Mutating a nanobody against a peptidase A2 domain-containing protein

Target, peptidase A2 domain-containing protein: MSIVRYQYKRSRHLKMPIITIAIESKNKWFPVEAYVDSGATYSVFTAQIADYIGLSYREGVRKYVQVGNGALIPIYLHDLQIQVGKNRIIAPIGFSEKLGINFNLLGRVGFFDFFQVCFDEKNYLIQLIPFDELA

Starting nanobody, numbered sequentially along its chain: QWQLVESGGGLVQAGGSLRLSCTASGRTFSDYSAGWYRQTAGNEREWVAFILPDGSTLYADSVKGRFTISRDNAKNTVYLQMNSLKPEDTAVYYCARYEVSIQRGRPYEYWGQGTPVTVSS

Predicted complex (target, then binder):
Amino acid sequence: MSIVRYQYKRSRHLKMPIITIAIESKNKWFPVEAYVDSGATYSVFTAQIADYIGLSYREGVRKYVQVGNGALIPIYLHDLQIQVGKNRIIAPIGFSEKLGINFNLLGRVGFFDFFQVCFDEKNYLIQLIPFDELA
Amino acid sequence: QWQLVESGGGLVQAGGSLRLSCTASGRTFSDYSAGWYRQTAGNEREWVAFILPDGSTLYADSVKGRFTISRDNAKNTVYLQMNSLKPEDTAVYYCARYEVSIQRGRPYEYWGQGTPVTVSS
Repeated sequence: MSIVRYQYKRSRHLKMPIITIAIESKNKWFPVEAYVDSGATYSVFTAQIADYIGLSYREGVRKYVQVGNGALIPIYLHDLQIQVGKNRIIAPIGFSEKLGINFNLLGRVGFFDFFQVCFDEKNYLIQLIPFDELA
Repeated sequence: QWQLVESGGGLVQAGGSLRLSCTASGRTFSDYSAGWYRQTAGNEREWVAFILPDGSTLYADSVKGRFTISRDNAKNTVYLQMNSLKPEDTAVYYCARYEVSIQRGRPYEYWGQGTPVTVSS
């Protein structure tokens, strides 16, 4: 496990903590952009990503999560191999049809509990420190 | 529209080396993902190697330690260095380049025309 540093990426008119990771499905790897969101309990990607990587997303473990307007949406959790910089981990990734134009999200379970996440808004940097690197 | 142009394929004996190049013609890319795939007749394309915008690399188990993906952004080019080639590496090699957007959710994929590689025993 190694420390990873990313520049923020522009989304519309703002620089935001959006990173590109790789996700594995059926011995193939695919790039995904995701917003690093400490407010999200689970990492949740769109169902279009599941279709792209050849995953039958409804076969995952169904959970309900509350979105910003108070509505509950179903997500379907899969334990997937992801690579974040040079760090390869297995993380629960939820998929949902209800994200619409919402960002793919990296959330607390399986991401923030593996990495200490530092947001530097002045320099537009995000730093990820695997907890195994913190003594 | 722009396109990916592959080169460097050919015939090589087992144990030999080749370097494939993939240049984006007509468009400059920065901060992108790219990959190499290969295909034999009658089979689906097989992922070989991948490079992320941060420079991190990934390899299929069958090529780890033998192949190296790299890029030179000044030349808008992605490379695949193939060492210790085996007859099993015989295939048409395709480069792919990815344009990702958080708003779309899924990558937009661009593919080259393919460059054939033949490894004789």

All structures and changes in binding described here were predicted, not measured.

1. V100I, S101G and R104T left the binder's predicted hold on the target far looser than that of the template (the best design so far, here the starting nanobody). I100 added target V32 to valine's contacts with P31 and E33, while G101 and T104 only grazed the target. However, binder I102 lost its backbone hydrogen bond to target E33 and its contact with A34, suggesting that the CDR3 loop had shifted.

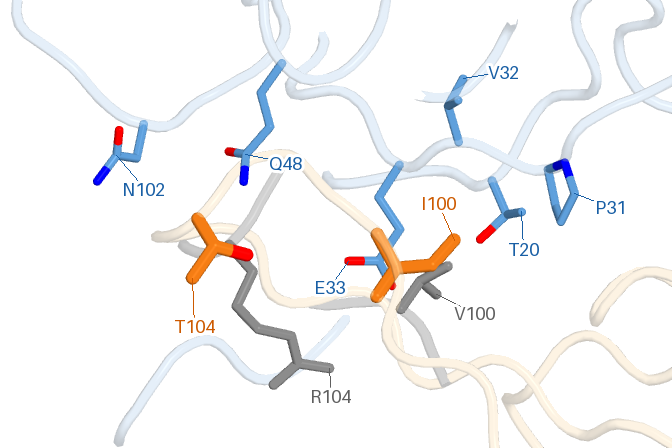
V100I and R104T near target P31, V32, E33, Q48 and N102, with old side chains gray, new ones orange and target residues blue. These views use one predicted model apiece and draw its polar contacts as dashes; the text goes by what most predictions agree on, which may be fewer bonds.

2. The mutant S101Y, I102F was classified by prediction as strongly affinity-reducing. Y101, like serine, merely brushed target E33. F102 gained target Y35 but no longer lay against E33 or A34, and binder F50, L52 and R106 also lost contacts. An aromatic ring may have been too bulky at position 102.

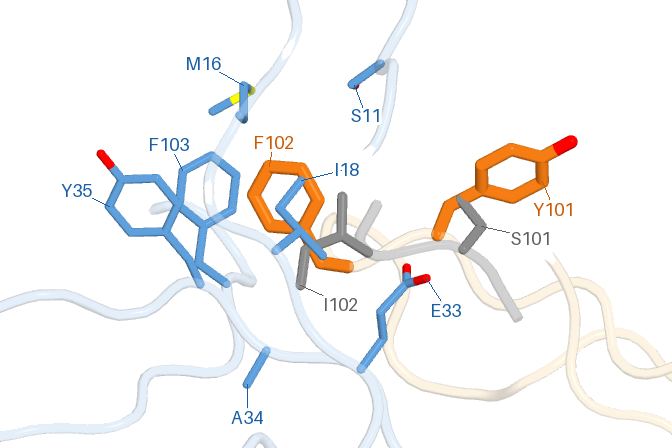
I102F and S101Y with target I18, E33, A34, Y35 and F103.

3. The binder with L58I, S101G and Q103F was expected to bind about as avidly as the template, which was retained. I58 kept target W29 and Q83 but lost A22, and G101 stayed peripheral. Binder position 103 traded a hydrogen bond to target S11 for contact with the ring of target F103, perhaps offsetting contacts lost elsewhere in CDR3.

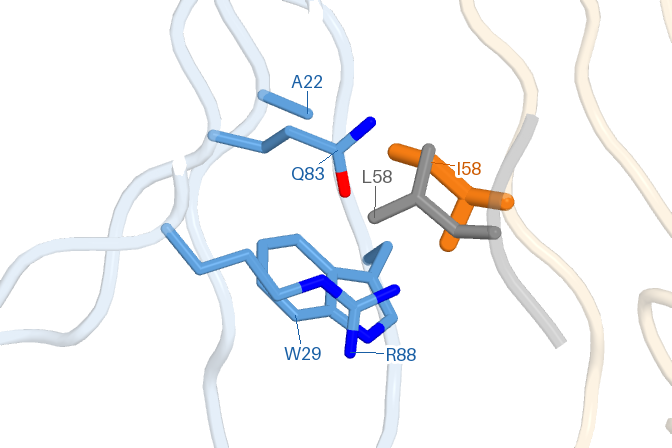
L58I with target A22, W29, Q83 and R88.

4. Under S56T, L58I and S101R, the modelled interface became weaker. T56 reached target K86 but lacked serine's hydrogen bond to the G85 backbone, and neighbouring binder T57 lost its backbone bond to target Q83. I58 again lost target A22, while R101 only skimmed E33. The missing CDR2 hydrogen bonds were a plausible cause.

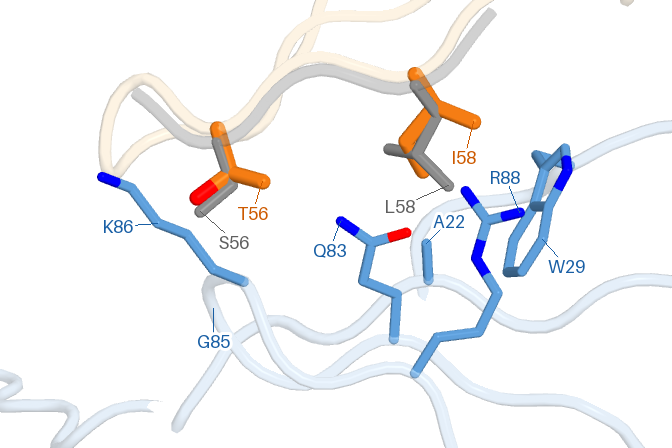
L58I and S56T with target W29, Q83, G85 and K86.

5. What S56T and L58F produced was far weaker predicted binding. In the template, S56 hydrogen-bonded to target G85, and L58 lay against target A22, W29 and Q83. The mutant could not be placed reliably on the target, so crowding by the new ring remained a conjecture.

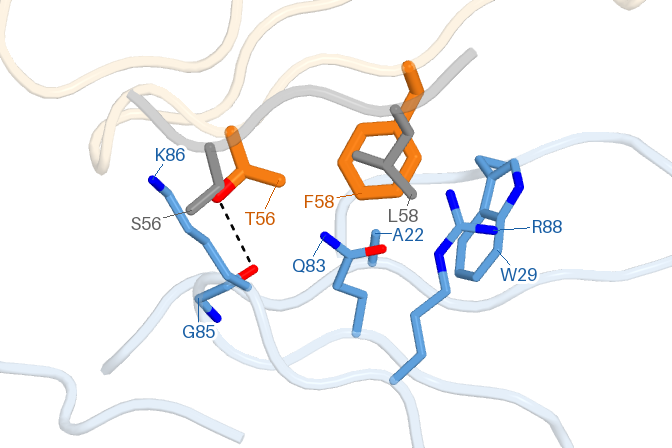
L58F and S56T with target A22, W29, Q83 and G85.

6. In the L58V, I102V, Q103F mutant, the predicted interaction was greatly strengthened, and this design became the template. V58 retained only target W29. V102 kept target I18, E33 and A34, gained Y35, and formed a new backbone-to-backbone hydrogen bond with target N104. Binder F103 took over the contact with target F103. The shorter side chain at 102 may have let the loop settle closer, although no mutation was tested alone.

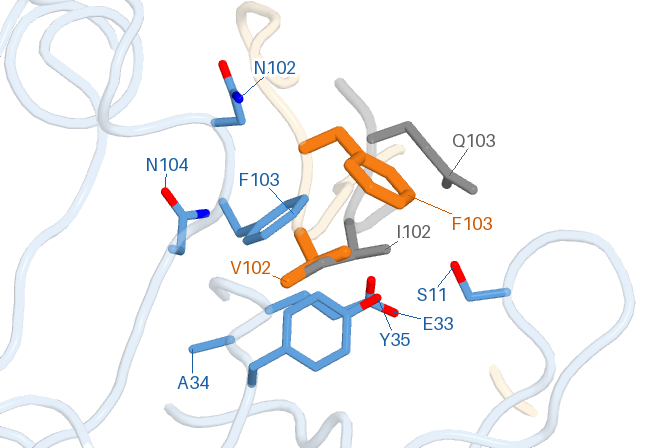
I102V and Q103F with target E33, A34, Y35, F103 and N104.

7. L52F, V58L and Y98S left the computed hold far looser than the new template's. Binder L52 and Y98 had both rested against target P31, and V58 against target W29. No dependable arrangement emerged for the mutant; enlarging one neighbour of the proline while shrinking another may have spoiled the fit.

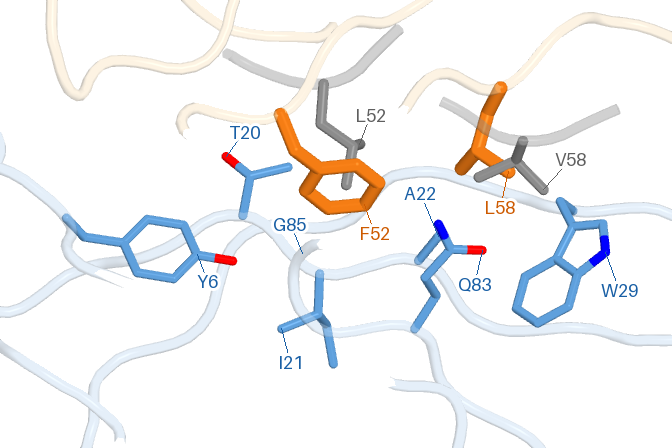
L52F and V58L with target T20, I21, A22 and W29.

8. The mutant A34V, V100I was classified by prediction as affinity-reducing. Binder position 34 made no lasting target contact before or after. I100 extended from target P31 to V32 and E33, but binder R106 lost target Y52. An indirect effect of V34 was possible, though the contacts did not settle the cause.

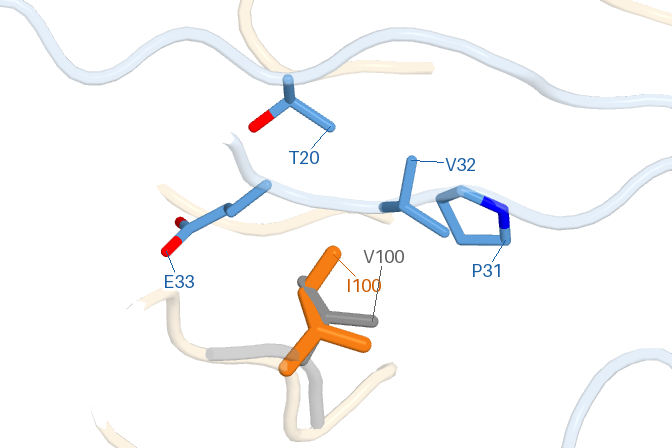
V100I with target T20, P31, V32 and E33.

9. The binder with R104Y and R106M was expected to bind far less avidly than the template. The arginines had lain against target N102 and Y52, respectively; Y104 found no steady partner, and M106 met target Q48 instead. Binder V102 also lost target I18 and A34, suggesting that the disturbance spread along the loop.

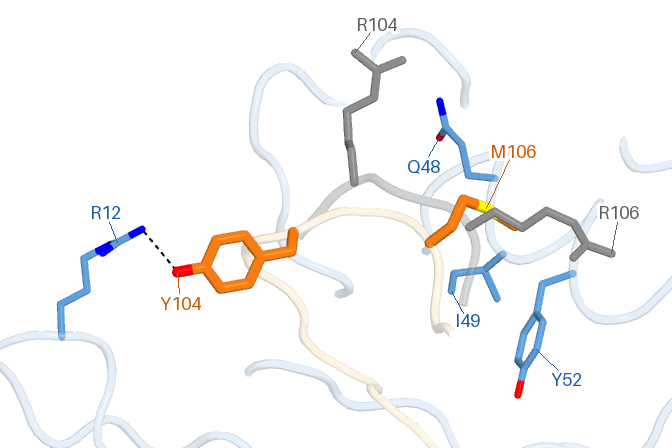
R104Y and R106M with target R12, Q48, I49 and Y52, the old binder superimposed on the new pose.

10. Under D31L, G105S and Y108L, the modelled interface became much weaker. L31 and L108 lost faint contacts with target K9 and Y52, respectively, while S105 brushed target Q48 and I49. Binder D54 even gained a hydrogen bond to target Y6. These small changes did not explain so large a decline.

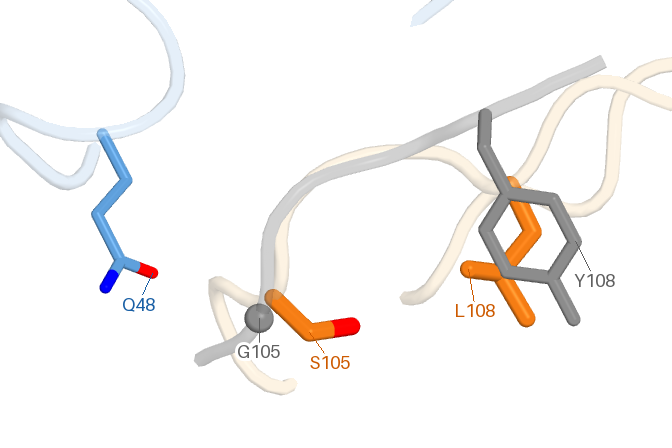
G105S and Y108L with target Q48.

11. T57Y and S101R produced far weaker predicted binding. Y57 kept the hydrogen bond to target Q83, which came from the binder's backbone, and R101 formed no salt bridge with nearby target E33. The damage appeared indirect: binder V102 lost target A34 and Y35, and binder P107 lost target I49.

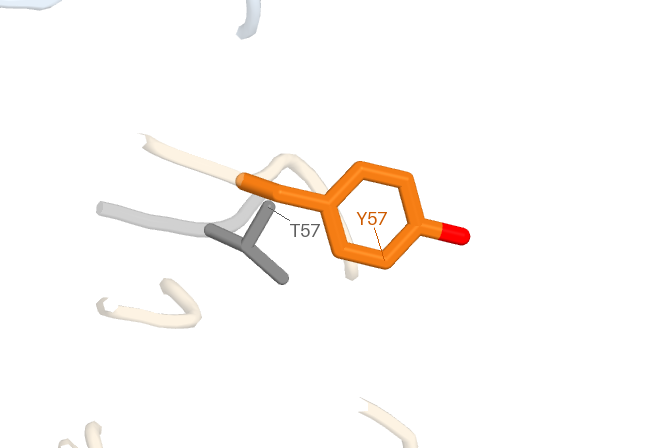
T57Y, with no target residue near enough to be drawn.

12. In the V58Y, G105N, R106S mutant, the predicted interaction was greatly weakened. In the template, V58 met target W29, G105 grazed target Q48 and R106 lay against target Y52. The new contacts were too uncertain to read, as they had been in mutant 5, which also carried a ring at position 58.

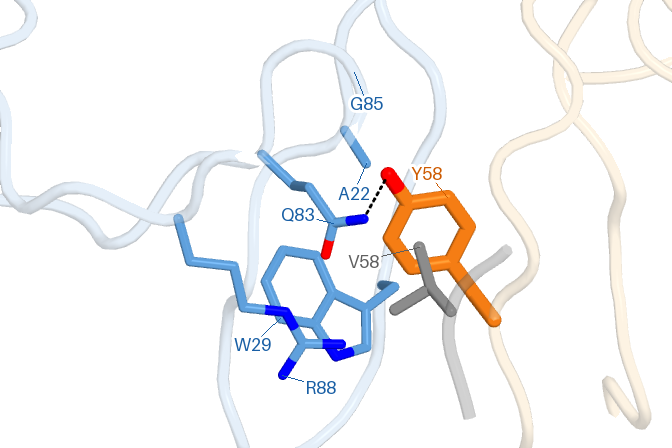
V58Y with target A22, W29, Q83 and R88.

13. R104S and R106P left the computed hold far looser. Both replaced arginines that had touched the target, at N102 and Y52, and no trustworthy complex was obtained. Proline restricts the backbone and lacks arginine's reach, so it may have distorted CDR3.

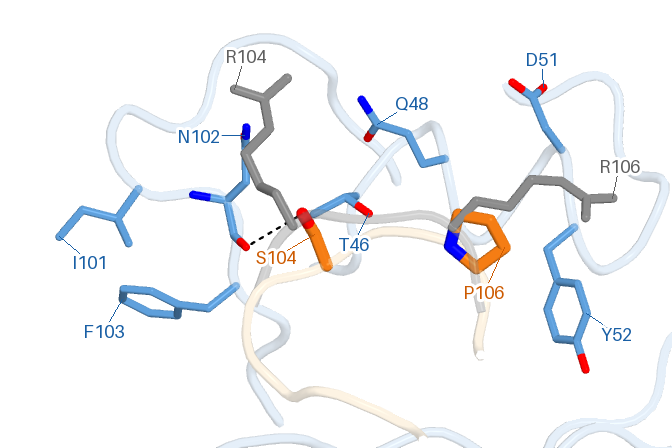
R104S and R106P with target Q48, D51, Y52 and N102.

14. The mutant S101G, R104T was classified by prediction as strongly affinity-reducing. G101 kept serine's marginal contacts, but T104 lost target N102, and binder R106 and P107 came away from Y52 and I49 on the target's helix. A flexible glycine and a β-branched threonine may together have favored another loop shape.

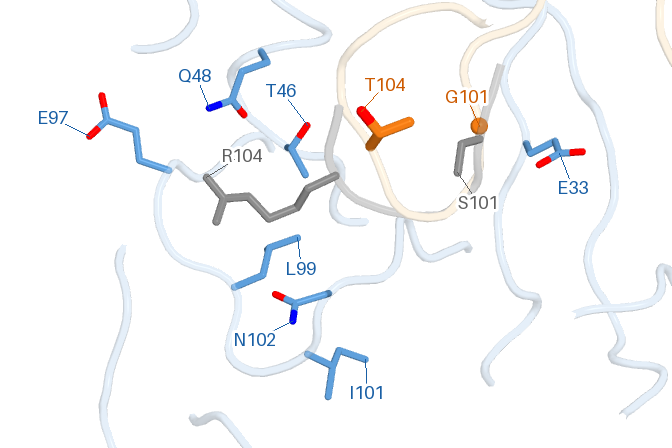
R104T and S101G with target E33, T46, Q48 and N102.

15. The binder with R104T, R106Y and P107W was expected to bind far less avidly than the template. W107 added target P31 to proline's contacts, but T104 lost target N102 and Y106 lost target Y52. Binder V100 was parted from target P31, and binder V102 lost its backbone bond to target E33. The large indole may have displaced its neighbours.

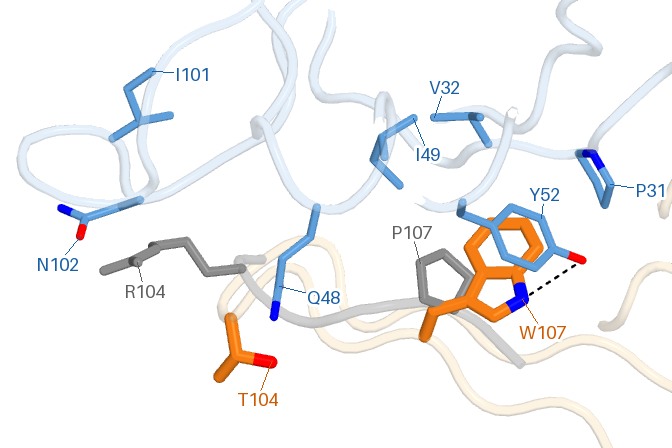
P107W and R104T with target P31, I49, Y52 and N102.

16. Under A34M, R104Q and R106K, the modelled interface became weaker. M34 made no stable target contact, Q104 only brushed target N102, and K106 lost target Y52 despite retaining a positive charge. New hydrogen bonds, from binder D54 to target Y6 and between the backbones of binder V100 and target E33, apparently did not compensate.

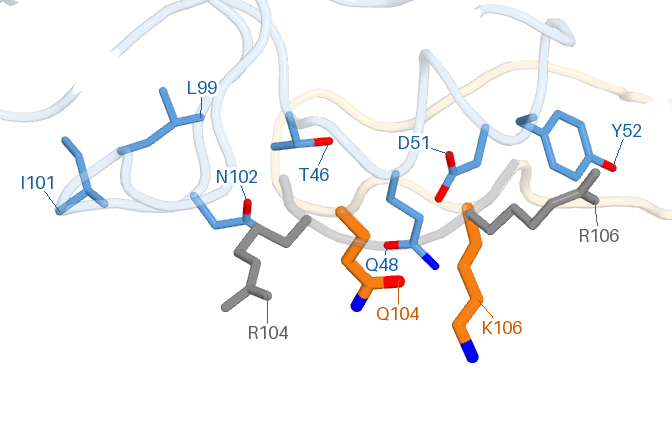
R104Q and R106K with target Q48, D51, Y52 and N102.

17. What V100I and R104S produced was tighter predicted binding, and this mutant became the template. I100 covered target V32 and E33 as well as P31. S104 kept arginine's contact with target N102 and added a backbone-to-backbone hydrogen bond to it, with nothing lost elsewhere. Each mutation had also appeared in poorer mutants, so their value seemed to depend on the accompanying changes.

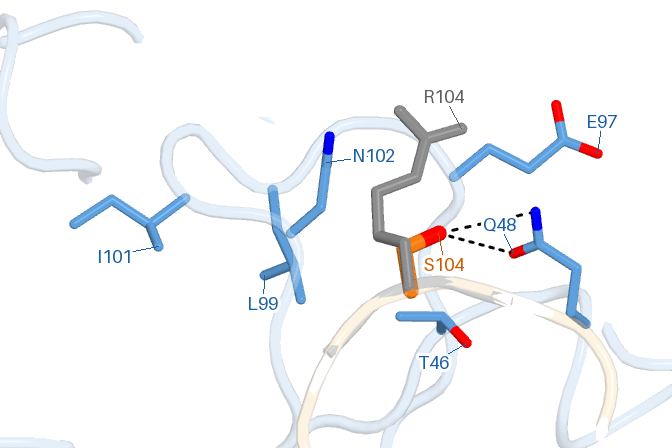
R104S with target T46, Q48, I101 and N102.

18. In the V58Y, V102I, F103Y mutant, the predicted interaction was greatly weakened. Each mutation enlarged a side chain that already met the target: V58 at target W29, V102 at target I18 and E33 to Y35, and binder F103 at target F103. Overcrowding was plausible, but the mutant's placement was too doubtful to show it.

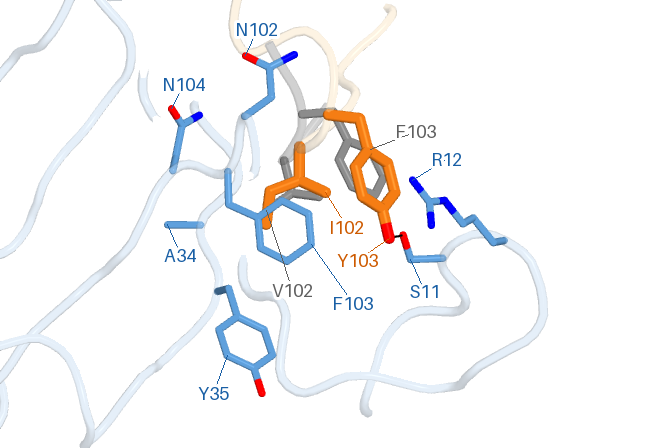
V102I and F103Y with target S11, A34, Y35, F103 and N104.

The best design overall was mutant 17, which carried L58V, V100I, I102V, Q103F and R104S and was predicted to bind far more tightly than the starting nanobody.

Final sequence: QWQLVESGGGLVQAGGSLRLSCTASGRTFSDYSAGWYRQTAGNEREWVAFILPDGSTVYADSVKGRFTISRDNAKNTVYLQMNSLKPEDTAVYYCARYEISVFSGRPYEYWGQGTPVTVSS

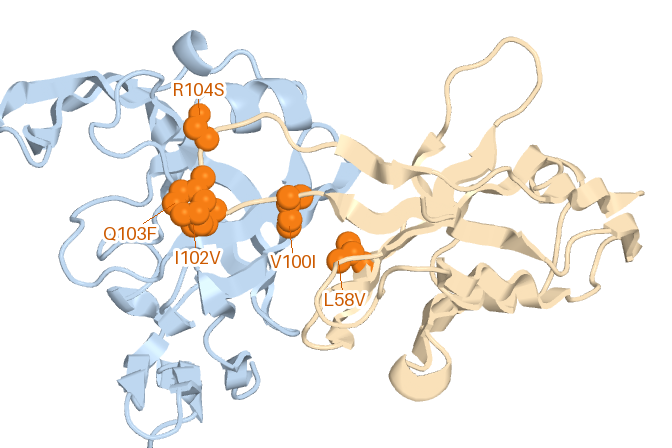
The final complex, with the target pale blue, the binder pale orange and side chains that differ from the start as orange spheres.

In CDR3, the predictions favored closely fitting side chains combined with backbone hydrogen bonds. The preferred set was isoleucine at 100 along target P31 to E33, a compact valine at 102 against target I18 and E33 to Y35, phenylalanine at 103 against target F103, and a small serine at 104. With these, the loop's backbone bonded to target E33, N102 and N104. Binder R106, P107 and E109 engaged the helix bearing target I49 and Y52.

Elsewhere, the favored designs had a small aliphatic residue at 58 against target W29, and kept the hydrogen bonds from binder S56 and T57 to target G85 and Q83. They also kept the hydrophobic and aromatic binder residues W47, F50, L52 and Y98 around the strand bearing target W29 and P31.

The predictions disfavored mutants with an aromatic ring at binder position 52, 58, 102 or 107, threonine at 56 or 104, a large residue at 101, or any of the tested replacements for R106. Because mutations always came in groups, these preferences were inferred from combinations. Across them, an added contact generally failed to improve predicted binding when the backbone hydrogen bonds or the contact between binder R106 and target Y52 were lost.